# Side-chain replacements in a nanobody against a Streptomyces LysR family regulator

The target, a LysR family transcriptional regulator from Streptomyces (possibly a single domain of it): MELRSLRHFSALAETLNFRVAAEHLHLTQPALTRSIAALERELGVQLFDRDKRHVALTADGAELLERAGEVLADAERLPPPPRG

The starting binder, a 119-residue nanobody: EVQLVESGGGLVQPGGSLRLSCAASGRTKGINAMGWFRQAPGQEREFVALIFWITGITDYSDSAKGRFTISRDNAKNTVYLQMNSLKPEDTGVYFCAATVRTPGRYEYWGQGTQVTVSS

The two are predicted to dock like this:
């Protein structure tokens, strides 16, 4: 699981809006959809419950969001890797 | 229970700047987003800006875009609103608000801080 996938997940999880999250991430909505689906396959769980009217976070998604906040905060405190 | 305390309001001339702060305390772990609303005399309360807690994604009203910047300091549980190029139309009481778990549902509100833009 890459940090990039966790950033994609967190943006959708907080906004619950594919268009807003995709715009923030500079992705198309299909690209964001593929990233989320790939993460769900890797983890073996459904992170979002999607019907034709709204996006909602599953219980597994809510747990991942809490952990994602911790992981991403720790990653931001690390210095950038050296160039090269 | 989340408590919100605003500061930074005041009187400023047109074209001036103010920085509002909102410190959150209590059970802040579940905060999804924090934001600012304002209410001018005789008007309904209107959205100004929000920031999502984990990602830092922001949203602004049309009147705030380009002049106001919302930011956060997660270590201090504090949100800031930098207001530049202030206009008399920006006059009003500014409220800090927070959502927990449900985007767009602001469950906690501060007391408000007065911003007056006048010659």
């Amino acid at each position: 699981m890459e940090l990039r996938s966790l950033r994609h997940f967190s943006a959708l999880a907080e906004t619950l809006n594919f268009r807003v999250a995709a715009e923030h991430l500079h992705l198309t909505q299909p690209a964001l959809t593929r990233s989320i689906a790939a993460l769900e396959r890797e983890l073996g769980v459904q992170l979002f419950d999607r019907d034709k009217r709204h996006v909602a976070l599953t219980a597994d998604g809510a747990e991942l969001l809490e952990r994602a906040g911790e992981v991403l905060a720790d990653a931001e405190r690390l210095p950038p890797p050296p160039r090269g | 229970e989340v408590q919100l305390v605003e500061s930074g309001g005041g009187l400023v001339q047109p074209g001036g700047s103010l920085r509002l702060s909102c410190a959150a305390s209590g059970r802040t772990k579940g905060i999804n987003a924090m934001g600012w609303f304002r209410q001018a005399p005789g008007q309904e309360r209107e959205f100004v800006a929000l920031i999502f807690w984990i990602t830092g994604i922001t949203d602004y009203s049309d009147s705030a875009k380009g002049r106001f910047t919302i930011s956060r300091d997660n270590a201090k549980n504090t949100v800031y609103l930098q207001m530049n190029s202030l206009k008399p139309e920006d006059t009003g009481v500014y409220f800090c608000a927070a959502t927990v778990r449900t985007p767009g549902r602001y469950e906690y509100w501060g007391q408000g801080t007065q911003v007056t833009v006048s010659s």

The site is mostly helical, comprising target Arg7, Ser10, Ala11, Glu14, Thr15, His24, Leu65, Glu66, Gly69, Glu70 and Leu72, plus Leu16 in a loop. At the start, the binder's CDR2 gathers around target Glu14, with CDR1 reaching Glu14 and Glu66, and CDR3 meeting Leu16. Numbering runs sequentially along each chain, not by an antibody scheme.

All structures and outcomes here are computed predictions, untested by experiment. Each variant changes the binder and is compared with the working design, the best one so far.

## p.Lys29Arg

What follows from exchanging one positive residue for another in CDR1? The variant ranks about the same and is set aside. Lys29 lies against target Glu66 and forms a salt bridge with it, whereas arginine pairs with Glu70. Trading one acidic partner for another plausibly gains little.

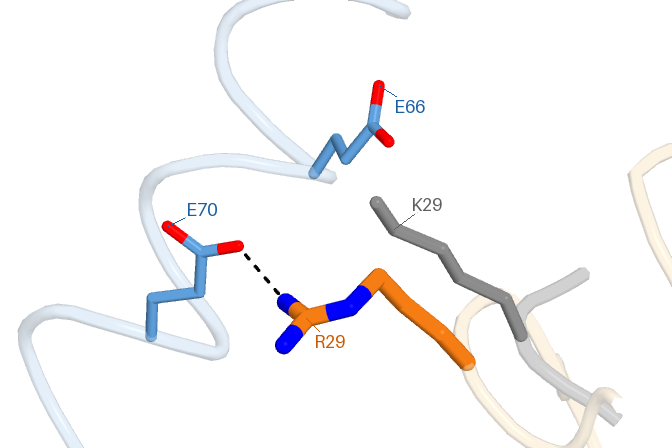
Binder p.Lys29Arg beside target Glu66 and Glu70, with the old side chain gray, the new one orange and target residues blue. Throughout, dashed lines are the polar contacts of just the one model drawn; a bond that most other predictions lack is treated as absent in the text.

## p.Ile57Met

How does an unbranched hydrophobic side chain fare at CDR2 position 57? The modelled interface improves, and this becomes the working design. Ile57 touches target Ala11, Thr15 and His24. Methionine keeps Ala11 and His24, while binder Pro103 picks up Thr15. Its flexibility may let the neighboring loops settle more comfortably.

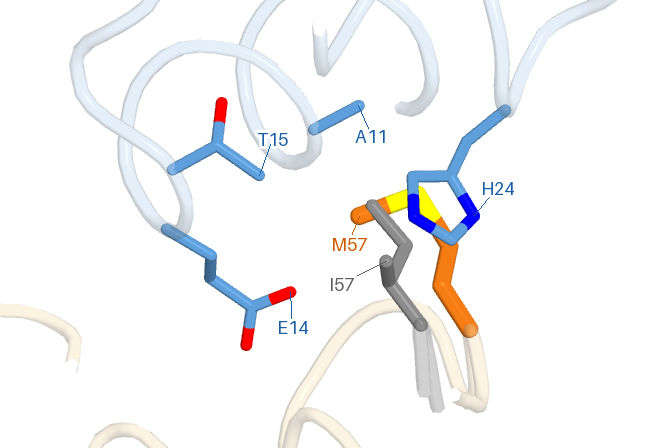
Binder p.Ile57Met with target Ala11, Glu14, Thr15 and His24.

## p.Met57Ser

And a small polar residue in the same place? The calculation strongly disfavors it, so methionine stays. Where Met57 rests against target Ala11 and His24, the serine variant yields no reliable binding arrangement. Serine is probably too short and polar to fill that space.

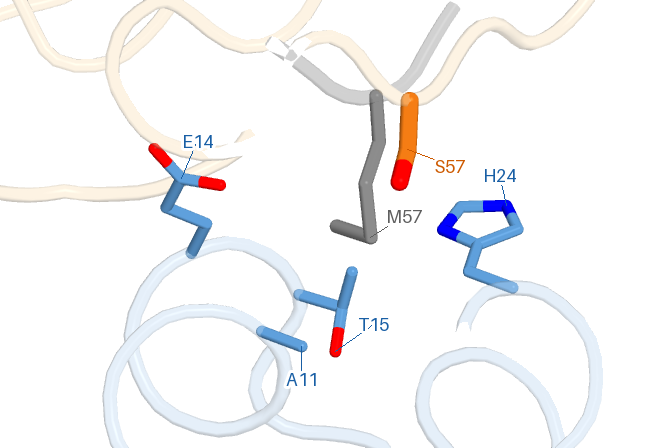
Binder p.Met57Ser with target Ala11, Glu14, Thr15 and His24.

## p.Pro103Tyr

What does an aromatic residue do at CDR3 position 103? Predicted affinity decreases sharply, and proline is kept. Pro103 nestles against target Thr15 and Leu16, but with tyrosine the binder cannot be placed with confidence. Added bulk or the loss of proline's backbone restraint could be responsible.

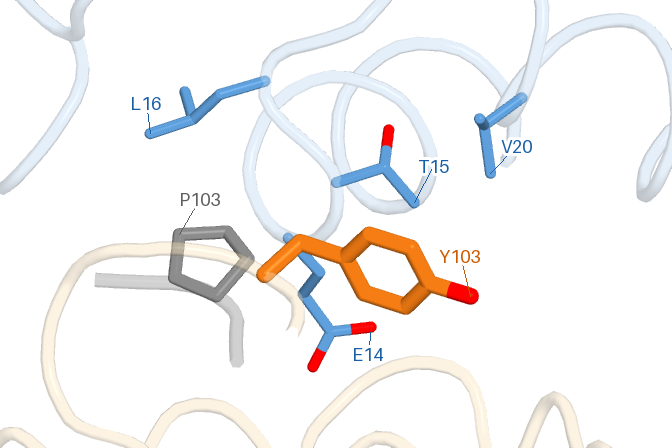
Binder p.Pro103Tyr with target Glu14, Thr15, Leu16 and Val20.

## p.Trp53Lys

What happens when a CDR2 tryptophan gives way to lysine? The variant ranks higher and is carried forward. Both residues hydrogen-bond to target Glu14 through their backbone, so the contacts do not explain the gain. A positive charge may suit this glutamate-rich surface.

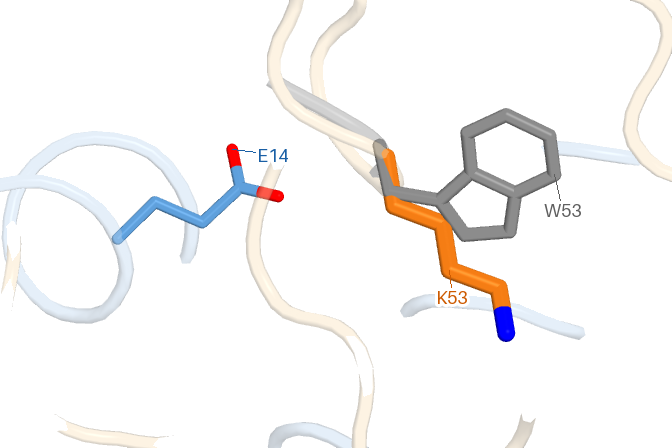
Binder p.Trp53Lys with target Glu14.

## p.Lys53Arg

Does it matter which positive residue sits there? Predicted affinity is essentially unchanged, and lysine remains. Arginine preserves the backbone bond to target Glu14, although binder Lys29 loses its salt bridge to Glu66. The tie is consistent with charge mattering more than shape at position 53.

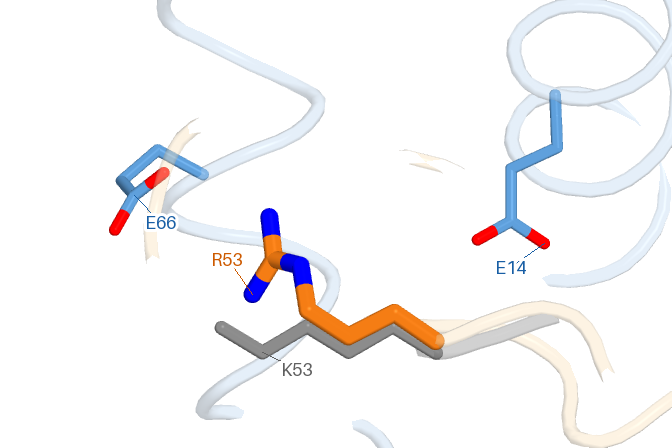
Binder p.Lys53Arg with target Glu14 and Glu66.

## p.Thr55Arg

What about a positive charge at CDR2 position 55? The modelled interface deteriorates badly, so threonine stays. Thr55 fits against target Ser10, Ala11 and Glu14, hydrogen-bonding to Glu14 through both backbone and side chain. The arginine variant has no dependable placement, suggesting that this spot is too tight for it despite the nearby acid.

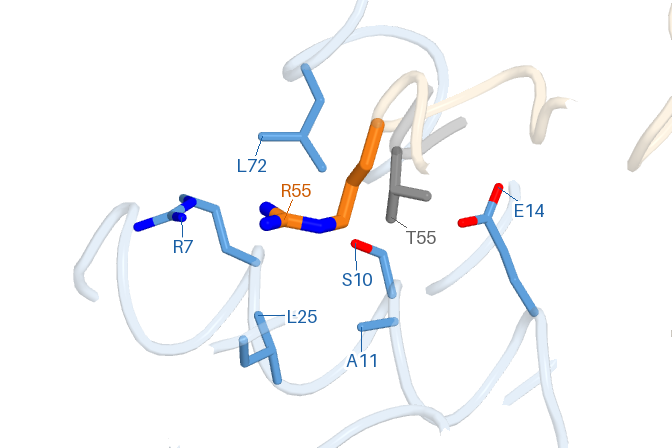
Binder p.Thr55Arg with target Arg7, Ser10, Ala11, Glu14, Leu25 and Leu72.

## p.Asn32Tyr

How does CDR1 respond to a ring at position 32? The variant ranks far lower and is dropped. Asn32 lies against target Glu14 and hydrogen-bonds to its backbone. Tyrosine only grazes Glu14, and binder Lys53 loses its own bond to that residue. The compact amide seems to fit where a ring cannot.

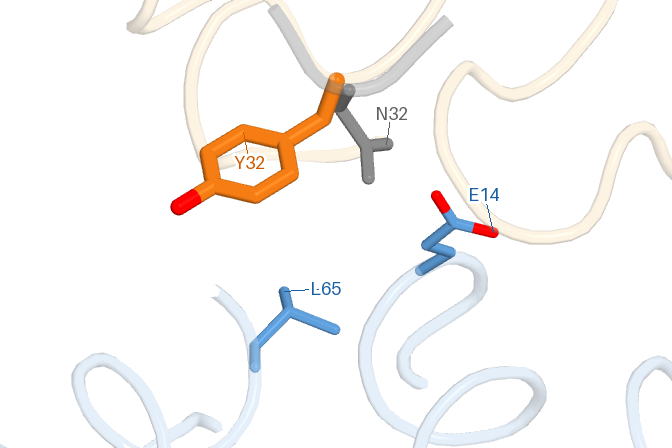
Binder p.Asn32Tyr with target Glu14 and Leu65.

## p.Phe52Tyr

What does adding a hydroxyl to this CDR2 ring do? The modelled interaction gets stronger, and Tyr52 joins the working design. Both rings cover target Glu14 and Thr15, but the backbone of binder Thr58 now hydrogen-bonds to His24. The benefit may therefore come indirectly, through a small shift of the loop.

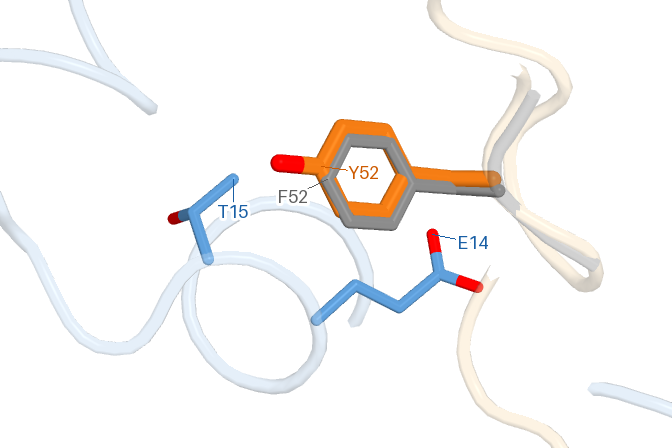
Binder p.Phe52Tyr with target Glu14 and Thr15.

## p.Gly104Asp

Does an acidic side chain at CDR3 position 104 make a difference? The ranking holds level, and glycine is retained. Neither residue makes lasting contact with the target, which probably explains the indifference.

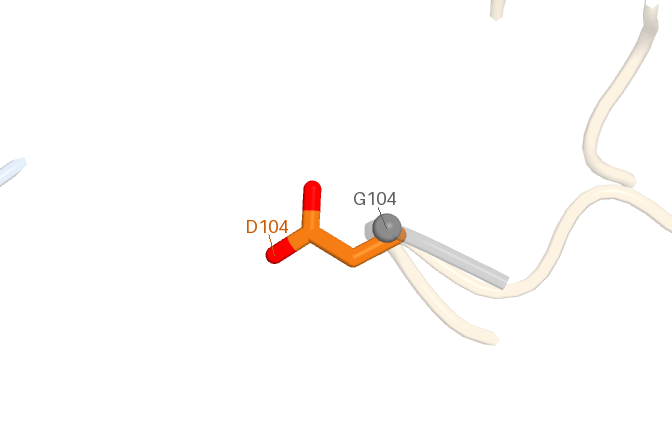
Binder p.Gly104Asp, with no target residue near enough to draw.

## p.Tyr52Val

How does a small branched residue compare with the ring at 52? It is heavily disfavored by the calculation, and tyrosine stays. Tyr52 spans target Glu14 and Thr15, whereas the valine variant finds no convincing position on the target. Valine likely cannot supply the same broad surface.

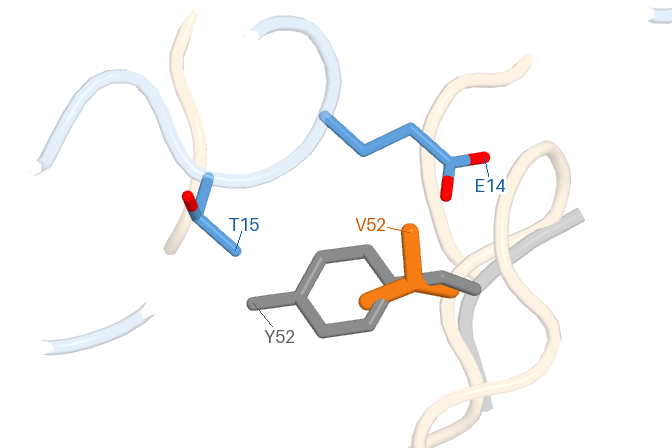
Binder p.Tyr52Val laid onto the earlier design's pose, with target Glu14 and Thr15.

## p.Val100Ile

What comes of a slightly larger residue at CDR3 position 100? The variant ranks much as before and is not adopted. Neither valine nor isoleucine engages the target consistently. Binder Thr58 loses its bond to target His24 without an evident cost, so that bond alone may count for little.

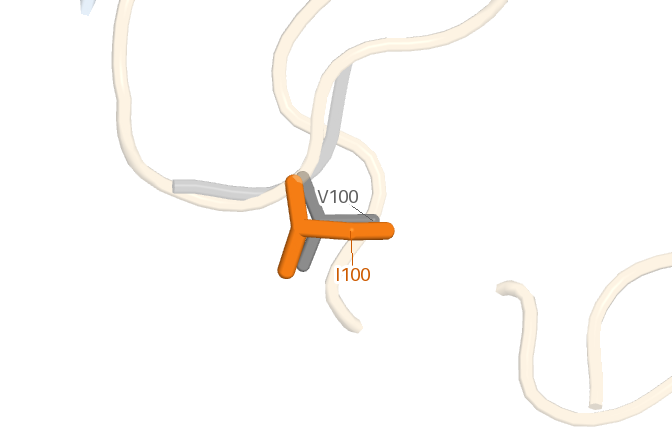
Binder p.Val100Ile, with no target residue close enough to show.

## p.Lys29Arg, p.Gly30Ser, p.Met34Ile and p.Val100Ile

How do three CDR1 replacements and one in CDR3 behave together? Predicted affinity increases, and all four are carried forward. Lys29 pairs with target Glu66, while Arg29 now forms salt bridges with both Glu66 and Glu70. Positions 30, 34 and 100 have no persistent target contact before or after. The extra pairing is a tempting explanation, but Arg29 and Ile100 were each neutral alone in earlier variants, and no single replacement can take the credit.

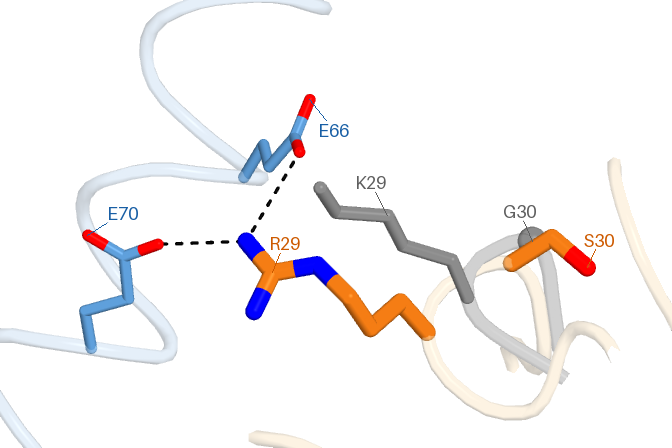
Binder p.Lys29Arg and p.Gly30Ser with target Glu66 and Glu70.

## p.Met57Asn

What does an amide do at position 57? The modelled interaction gets weaker, so methionine is kept. Asparagine retains target His24 but gives up Ala11. Binder Tyr52 gains contact with His24, while Lys53 loses its backbone bond to Glu14. As with serine, a shorter polar side chain seems a poor match for Ala11's methyl group.

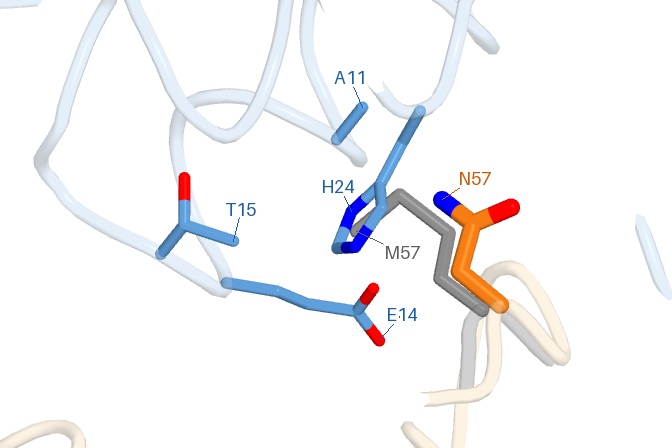
Binder p.Met57Asn with target Ala11, Glu14, Thr15 and His24.

## p.Tyr52Trp

And a larger ring system at 52? Predicted affinity decreases steeply, leaving tyrosine in place. Tryptophan still covers target Glu14 and Thr15, but binder Asn32 no longer lies snugly against Glu14. The extra bulk may crowd its neighbors, which, alongside the valine result, suggests a narrow size preference.

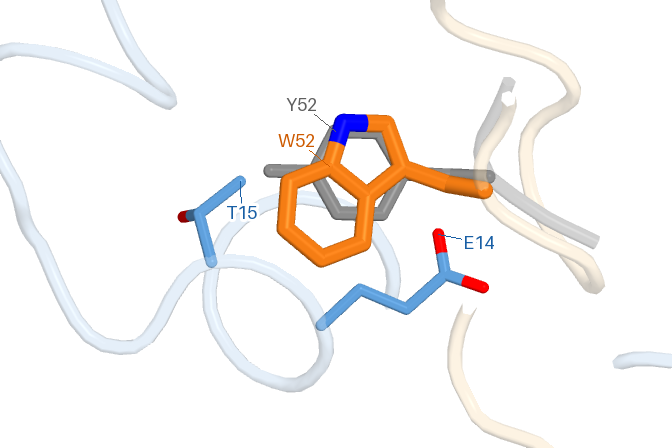
Binder p.Tyr52Trp with target Glu14 and Thr15.

## p.Thr55Val, p.Met57Phe, p.Asp59Glu and p.Pro103Leu

What is the joint effect of three CDR2 replacements and one in CDR3? The variant ranks much lower, and none is kept. Val55 retains target Ser10, Ala11 and the backbone bond to Glu14, but loses threonine's side-chain bond and close fit with Glu14. Phe57 adds Leu25 to methionine's contacts. Asp59 hydrogen-bonds to His24, whereas Glu59 merely brushes His24 and Val20. Leu103 lets go of Thr15 and Leu16.

Binder Ile54 gains contact with target Glu14, and binder Arg101 with Leu65. The losses presumably outweigh these gains, though the blame cannot be assigned to one replacement.

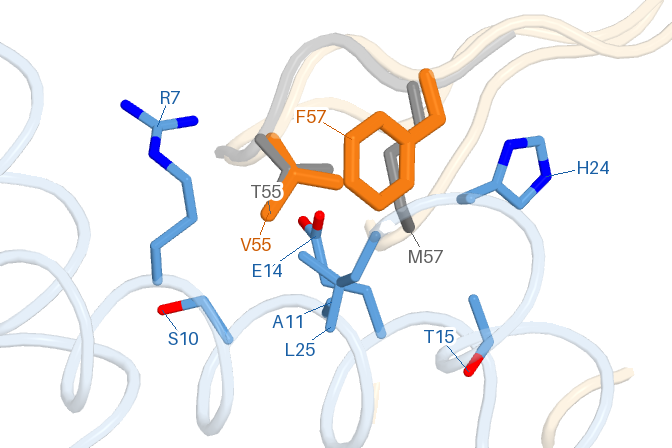
Binder p.Thr55Val and p.Met57Phe with target Arg7, Ser10, Ala11, Glu14, Thr15, His24 and Leu25.

## The resulting design

The best design carries p.Lys29Arg, p.Gly30Ser, p.Met34Ile, p.Phe52Tyr, p.Trp53Lys, p.Ile57Met and p.Val100Ile. It ranks far higher than the start, and its interface is predicted with confidence.

Its sequence: EVQLVESGGGLVQPGGSLRLSCAASGRTRSINAIGWFRQAPGQEREFVALIYKITGMTDYSDSAKGRFTISRDNAKNTVYLQMNSLKPEDTGVYFCAATIRTPGRYEYWGQGTQVTVSS

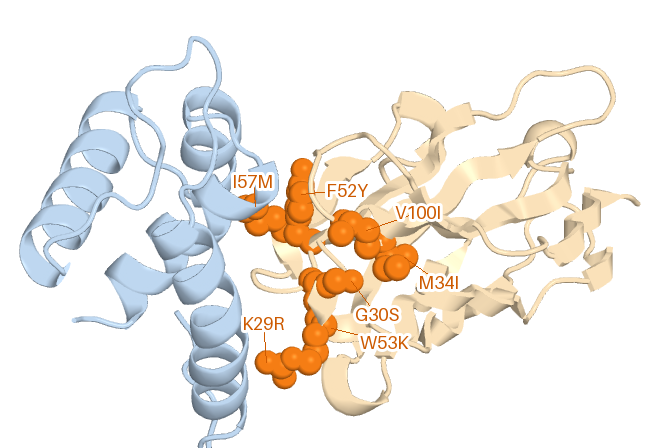
The whole final complex, target pale blue and binder pale orange, with side chains that differ from the start as orange spheres.

## What this target wants from a binder

The predictions favor a close fit around target Glu14. The binder supplies it through backbone hydrogen bonds from positions 53 to 55, a small hydroxyl-bearing threonine at 55, a compact amide at 32 and a single aromatic ring, preferably tyrosine, at 52.

Around that core, they favor flexible, hydrophobic Met57 against target Ala11 and His24, and Pro103 against Thr15 and Leu16. Positive side chains appear to suit position 53 and position 29, which faces Glu66 and Glu70. Binder Ile54 covers target Leu65 and Gly69, while Thr58 and Asp59 hydrogen-bond to His24, but none of these three was varied alone.

The calculation disfavors bulky replacements at binder positions 32, 55 and 103, short polar residues at 57, and either valine or tryptophan at 52. The single changes tried at 100 and 104, away from the target, make little predicted difference.